Client: The target is the FxLYD domain-containing protein from Ralstonia pseudosolanacearum.

Target sequence: MRYQHAIVAIAAATSLCTAHAQVANLPVTDVTLVMTPAGLPAVQGTLHNNTGQKTRQIFITFALLDAAGAQLGITMASTTALEAGQSWRFEAMSPYRDVATAKLVEVKAY

Starting nanobody, numbered sequentially: QVQLQESGGGLVMTGGSLRLSCAVSGRLFPNAAIAWFRQAPGKEREFVSGMMVFYGYTYSADSVKDRFTISRDKTKNTVYLQMNSLKPEDTAVYYCAALRLRSFRDLLNPKSYDYWGQGTQVTVSS

Here is the predicted structure of the unmutated complex.
Amino acid sequence: MRYQHAIVAIAAATSLCTAHAQVANLPVTDVTLVMTPAGLPAVQGTLHNNTGQKTRQIFITFALLDAAGAQLGITMASTTALEAGQSWRFEAMSPYRDVATAKLVEVKAY
Amino acid sequence: QVQLQESGGGLVMTGGSLRLSCAVSGRLFPNAAIAWFRQAPGKEREFVSGMMVFYGYTYSADSVKDRFTISRDKTKNTVYLQMNSLKPEDTAVYYCAALRLRSFRDLLNPKSYDYWGQGTQVTVSS
Repeated sequence: MRYQHAIVAIAAATSLCTAHAQVANLPVTDVTLVMTPAGLPAVQGTLHNNTGQKTRQIFITFALLDAAGAQLGITMASTTALEAGQSWRFEAMSPYRDVATAKLVEVKAY
Repeated sequence: QVQLQESGGGLVMTGGSLRLSCAVSGRLFPNAAIAWFRQAPGKEREFVSGMMVFYGYTYSADSVKDRFTISRDKTKNTVYLQMNSLKPEDTAVYYCAALRLRSFRDLLNPKSYDYWGQGTQVTVSS
């Protein structure tokens, strides 16, 4: 009885976070990989603060892959504050030129 | 072959200020994080403040974010921790650490960091 309830609770909690590494109520939408005028790729998108509270610092992390699917590294974007209900249009500049895709890895609020 | 050397620790009164330095020798990776950690007696090493070198983004623990500021001087290859409004609970050995950002890592976890200095003691007295 108690063992089954603990397993169900753990499974429910882990299913909320495992697929996309997104924090609940901080959704990231409209993710696009673009080429900047400086000749470096950038990941653009929108983060929405649906937490109901002012956030502190947020980091968004993307894995950057080449055309063969090999990981080149990561890129990040950060903001220092986001009011409740506010959206942030971010740009995360790549330190690599040969980026073909970007995958959202984590949204972390501090 | 990155080496880190902390300096600037010492004894200071409550409410005082201190600036720690982390001198970086060797070539720092283009996509790196440098962070300060601290360890008080009988406690685990804890994250204080860090910087994403390529981007210039900084991040700090909640307990210090209004009082401590991390910065970098590229010409001296040195990272600084400015500590203001010091409290006795800030007493610890402060370590500088570096991480090469090749994949996702927990930036607050000391086990994520590959390179460490030897530490500098900060003591805040009443």

Consultant: All structures and binding outcomes here are computed predictions, not experimental measurements.

Client: The first trial makes F54L and Y57I in the binder's CDR2. F54 rests on target P95, and Y57 on target A77 and S78. What happens?

Consultant: The variant ranks lower than the start and has no reliable pose. Losing aromatic surface may matter, but either change could be responsible.

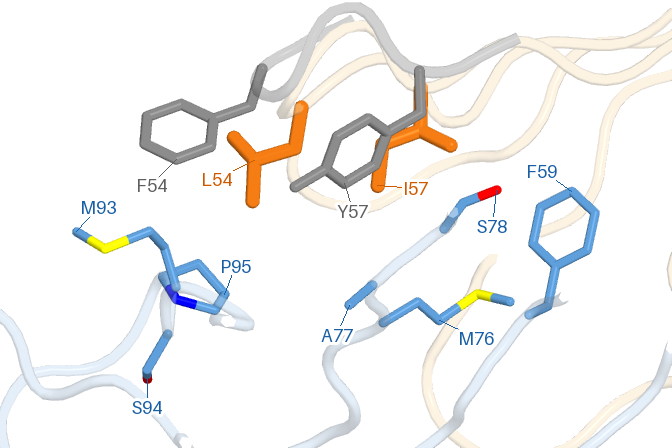
F54L and Y57I near target A77, S78 and P95, with old side chains gray, new ones orange and target residues blue. Throughout, dashed lines are the polar contacts of just the one model drawn; the description keeps to bonds found in a majority of the models.

Client: What about Y57N alone, at that same contact with target A77 and S78?

Consultant: Predicted binding is reduced, and the placement is uncertain. A small polar amide probably cannot cover this stretch of strand as the tyrosine ring does.

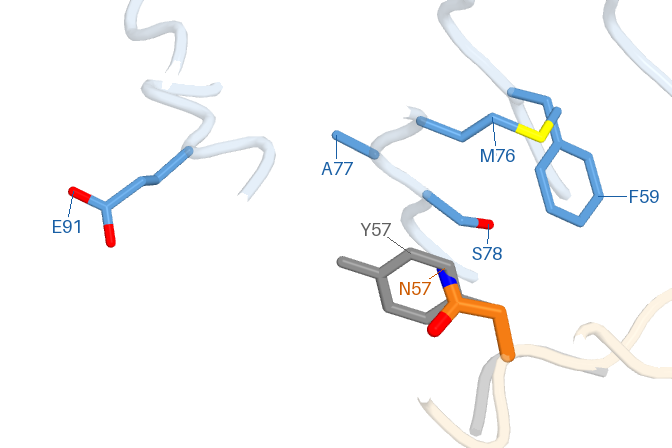
Y57N, overlaid on the earlier pose, near target M76, A77 and S78.

Client: In CDR3, binder R105 has no consistent contact with the target. How does R105S fare?

Consultant: It ranks higher and becomes the best design so far. S105 hydrogen-bonds to target E106. Binder F104 trades target V105 for F59, binder Y57 gains target M76, and binder Y55 shifts its hydrogen bond from target T75 to the I74 backbone. Serine may fit where a long arginine cannot, especially with the positive target K108 nearby.

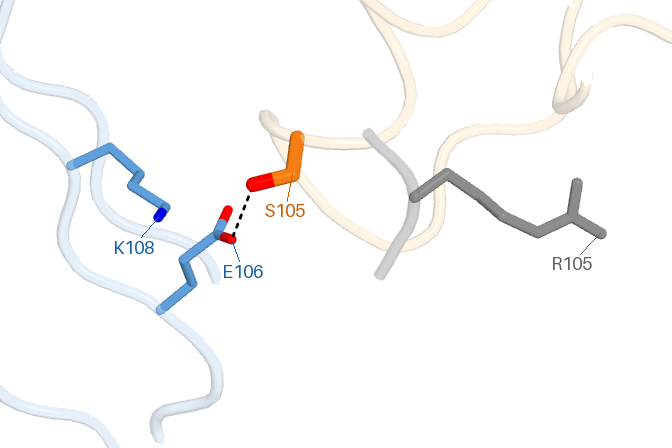
R105S near target E106 and K108, with the old binder overlaid on the new pose.

Client: Now take Y57K with F104I. Y57 lies along target M76, A77 and S78. F104 contacts target F59, M76, K108 and Y110, and its backbone hydrogen-bonds to E106.

Consultant: The pair is predicted to bind far worse, with no dependable pose. Two well-packed rings go at once, so their effects cannot be separated here.

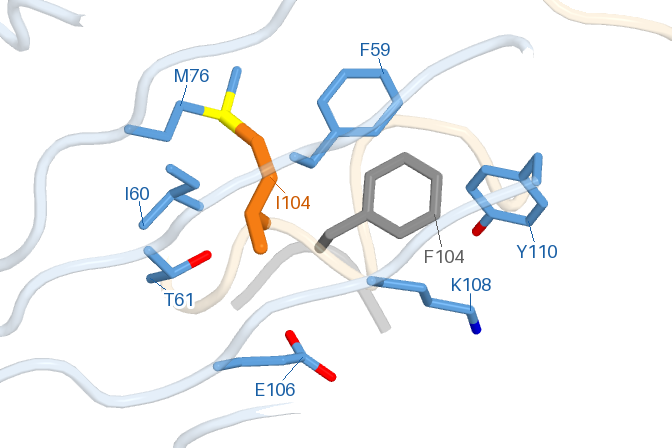
F104I near target F59, M76, K108 and Y110.

Client: And Y57P with S105M? Those replace the ring on target M76 to S78 and the serine bonded to target E106.

Consultant: That ranks far lower, again without a trustworthy placement. Proline may distort the backbone, and methionine lacks the serine's hydroxyl; either could contribute.

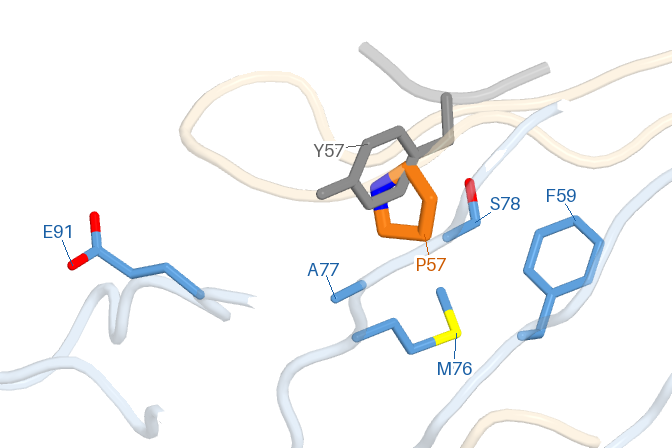
Y57P near target M76, A77 and S78.

Client: Suppose the changes are F54Y and Y57W. F54 now touches target M93, S94 and P95, while Y57 covers target M76 to S78.

Consultant: Predicted binding is greatly reduced, and no convincing pose emerges. Aromatic character alone is evidently not enough. The added hydroxyl or the bulkier indole may fit poorly.

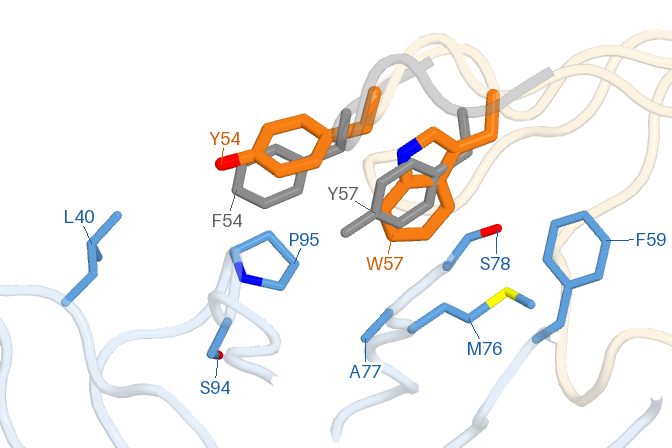
F54Y and Y57W near target M76, A77, S78, S94 and P95.

Client: Next come F104I and S105H. F104 sits among target F59, M76, K108 and Y110, and S105 bonds to target E106.

Consultant: This variant ranks lower. H105 keeps a hydrogen bond to target E106 and leans on E106 and K108, but I104 retains only target F59. Binder Y57 and Y59 also lose packing. The thinner contact may explain the drop, though neither change is isolated.

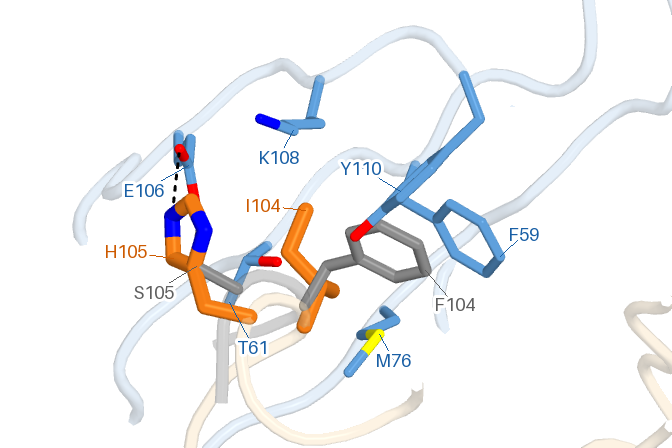
F104I and S105H near target F59, E106, K108 and Y110.

Client: Binder S103, in CDR3, only grazes target T61, M76 and E106. What does S103G do?

Consultant: It is predicted to bind far worse, and its pose is unreliable. Such light contacts do not explain that. Glycine may make the loop too flexible to present binder F104 and S105.

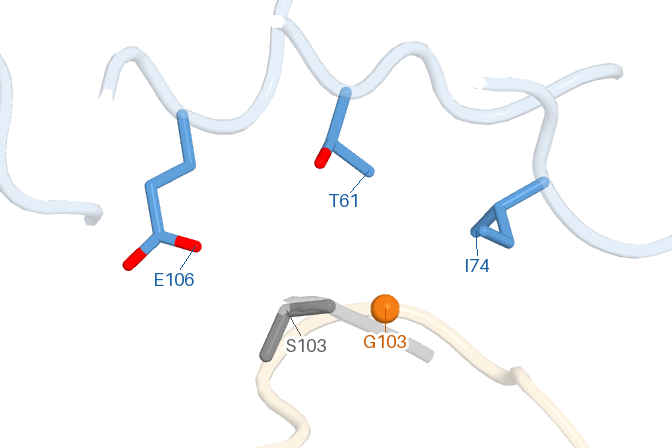
S103G near target T61, I74 and E106.

Client: Back in CDR2, Y55 hydrogen-bonds to the target's I74 backbone and rests on T75 and M76. How about Y55F?

Consultant: Predicted binding is greatly improved, making this the best design so far. F55 gives up the hydrogen bond, keeps target T75 and M76, and adds P95, while binder F54 loses target M93. This largely nonpolar spot probably suits a plain ring: a hydroxyl must shed water to enter, and one hydrogen bond may not repay that cost.

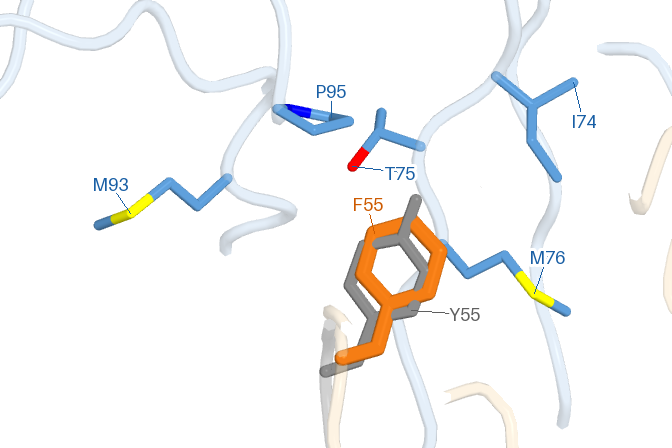
Y55F near target I74, T75, M76 and P95.

Client: Then F104V, replacing the ring against target F59, M76, K108 and Y110?

Consultant: Predicted binding is essentially unchanged, so the best design so far keeps F104. V104 holds target F59, Y110 and the backbone bond to E106. Binder L108 picks up target Y110, perhaps offsetting the lost packing and a lost backbone bond from binder S105. The ring appears dispensable here, so size alone is unlikely to explain the results with isoleucine.

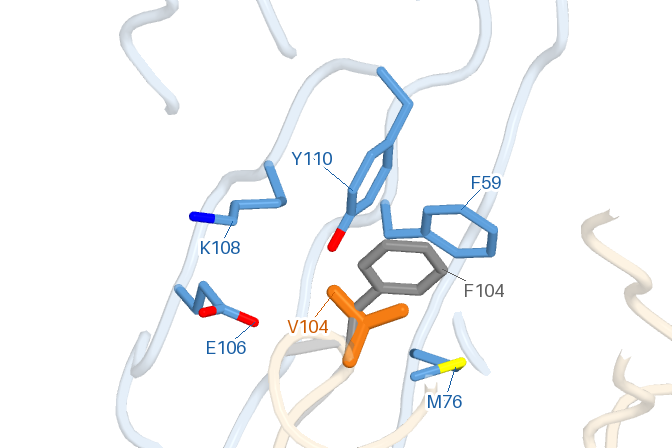
F104V near target F59, M76, E106 and Y110.

Client: Consider Y57I with L99G. Y57 spans target M76 to S78, and L99, in CDR3, makes no lasting target contact.

Consultant: Together they rank lower. I57 keeps those contacts and adds target F59, and G99 stays out of contact. However, binder N31 in CDR1 loses its hydrogen bonds to target Y96 and the I74 backbone. Glycine might loosen the support between loops, but the isoleucine could also be the cause.

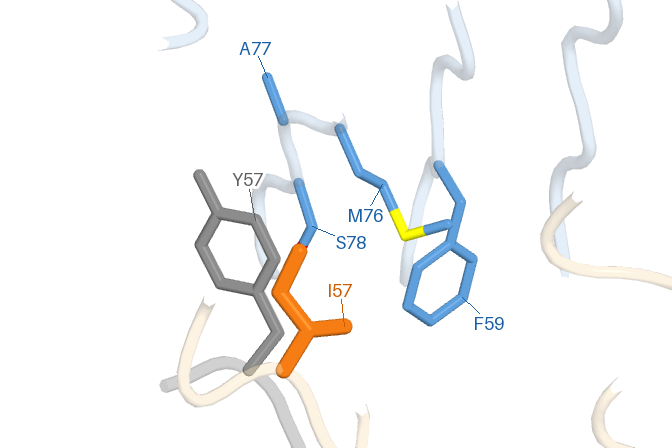
Y57I near target F59, M76, A77 and S78.

Client: What does S103G do with F55 in place? The serine now brushes target T61, I74 and E106.

Consultant: Once again it ranks far lower, with no settled pose. The repeat supports the idea that this position needs a side chain to restrain the loop.

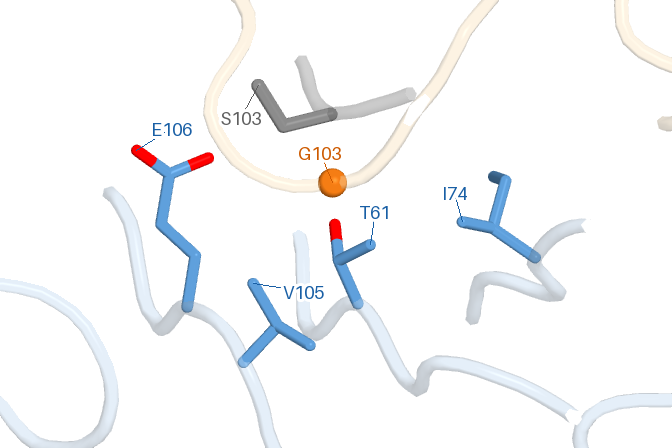
S103G near target T61, I74, V105 and E106.

Client: And Y57K by itself, in place of the ring on target M76, A77 and S78?

Consultant: Predicted binding is sharply reduced, and the pose is in doubt. A flexible, charged chain seems a poor substitute on this uncharged patch. This change could have been enough to sink its earlier pairing with F104I.

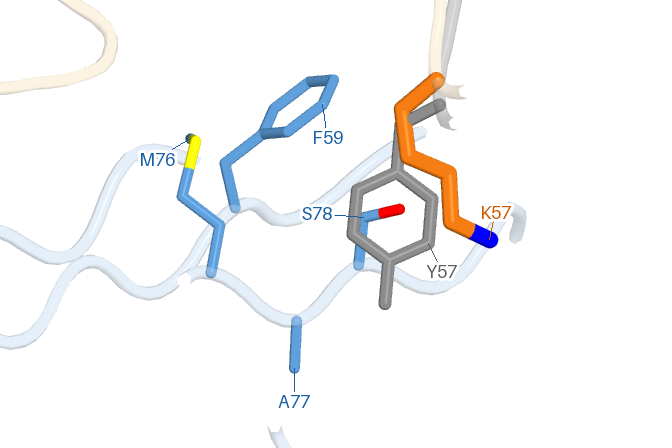
Y57K near target F59, M76, A77 and S78.

Client: Another trial combines Y59F and S103A. Binder Y59, in CDR2, contacts target F59 and Y110, while S103 lightly touches target T61, I74 and E106.

Consultant: It is predicted to bind better, and both changes enter the best design so far. Binder F59 keeps both aromatic partners, and A103 packs against target E106. Binder F104 gains a backbone hydrogen bond to target T61 but loses M76. Neither hydroxyl seems necessary, and alanine restrains a backbone more than glycine does. The credit belongs to the pair.

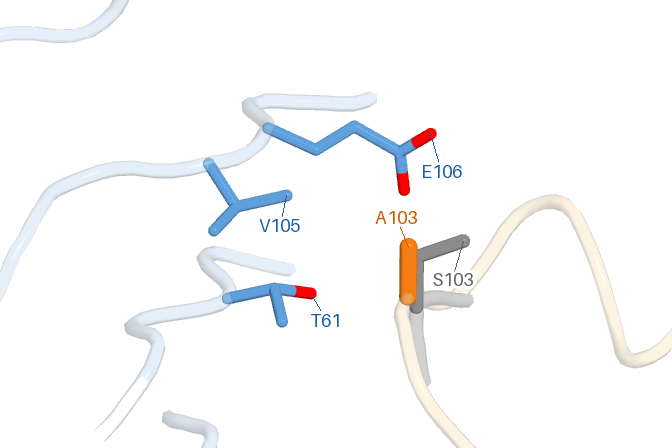
S103A near target T61, V105 and E106.

Client: How do F29H and F54W fare? Binder F29, in CDR1, has no stable target contact, and F54 rests on target S94 and P95.

Consultant: They rank higher, and both join the best design so far. H29 meets target Y96, and W54 spreads across target L40, M93, S94 and P95. Binder R100 gains a hydrogen bond to the target's L72 backbone, and binder F104 regains target M76, though binder L101 leaves target I74. Broader coverage of the target's loop plausibly helps, but the two contributions are inseparable.

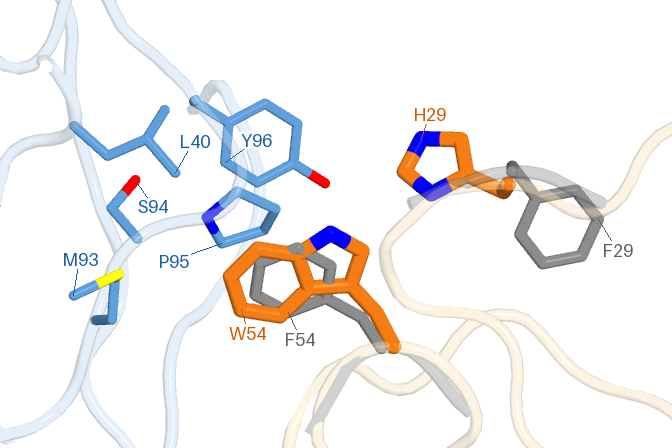
F29H and F54W near target L40, M93, P95 and Y96.

Client: Now Y57W with L101I. Y57 covers target M76 to S78 and hydrogen-bonds to the M76 backbone. L101, in CDR3, skims target I74 and M76.

Consultant: Predicted binding is reduced. I101 packs against target I74, and W57 keeps the tyrosine's packing but not its hydrogen bond. Binder M52 loses target F59, and binder F55 loses target M76 and P95. The larger ring may displace its neighbors, although L101I could share the blame.

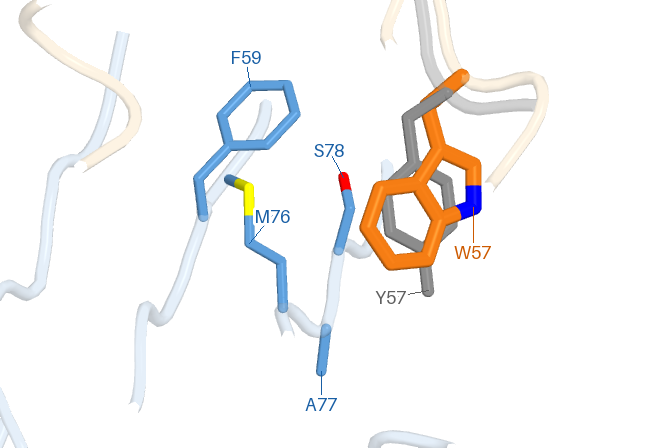
Y57W near target F59, M76, A77 and S78.

Client: What about Y57G and A103V? Y57 has that same packing and hydrogen bond, and A103 sits against target E106.

Consultant: The combination ranks lower. G57 has no persistent contact, and V103 only brushes target V105 and E106. Binder W54 shifts from target M93 toward I74 and T75, and binder H29 loses target Y96. Removing the ring probably unsettles the interface; valine's own effect is unclear.

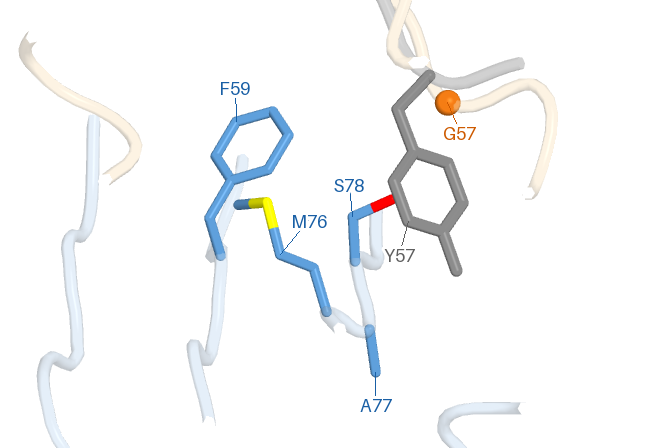
Y57G near target F59, M76, A77 and S78.

Client: Take Y57R with F59L. Binder Y57 lies on target M76 to S78, and binder F59 on target F59 and Y110.

Consultant: This pair is predicted to bind far worse. R57 makes just a hydrogen bond to target S78, and L59 scarcely reaches target Q57 and F59. Losing the packing of both rings is the likely reason.

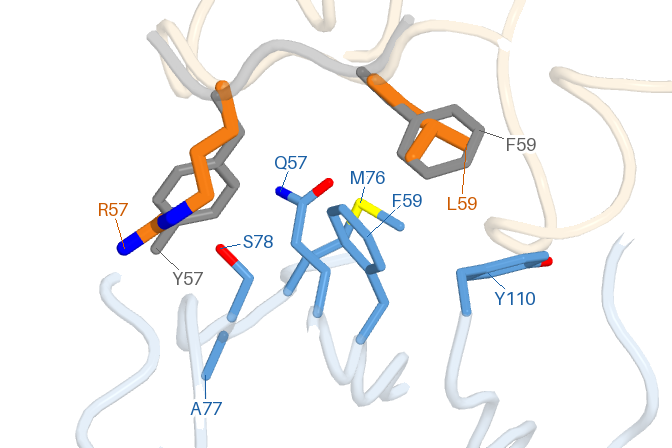
Y57R and F59L near target F59, M76, S78 and Y110.

Client: Which design comes out best overall?

Consultant: The one carrying F29H, F54W, Y55F, Y59F, S103A and R105S. It ranks far higher than the start, and its interface is predicted with confidence.

Final sequence: QVQLQESGGGLVMTGGSLRLSCAVSGRLHPNAAIAWFRQAPGKEREFVSGMMVWFGYTFSADSVKDRFTISRDKTKNTVYLQMNSLKPEDTAVYYCAALRLRAFSDLLNPKSYDYWGQGTQVTVSS

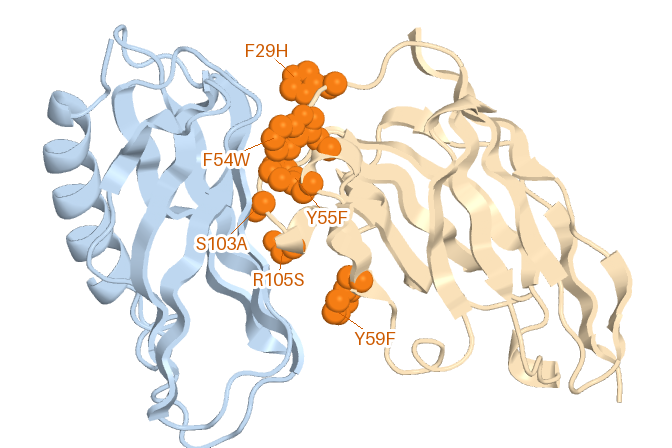
The final complex, with the target pale blue, the binder pale orange and side chains that differ from the start as orange spheres.

Client: So what does this target want from a binder?

Consultant: The predictions favor aromatic CDR2 side chains across its strands and neighboring loop. That means binder Y57 along target M76 to S78, and binder F55, without a hydroxyl, on target T75, M76 and P95. With support only from paired changes, they also favor binder W54 by target L40 and M93 to P95, binder F59 against target F59 and Y110, and binder H29 beside target Y96. Binder N31 supplies hydrogen bonds to target I74 and Y96, though it is never varied.

In CDR3, they favor a small side chain such as alanine at 103, phenylalanine or valine at 104 against target F59 and Y110, and serine rather than arginine at 105, bonding to target E106.

They disfavor glycine at binder position 103 and replacing binder Y57. Asparagine and lysine at 57 each reduce predicted binding alone, and every pair that changes that tyrosine also ranks lower.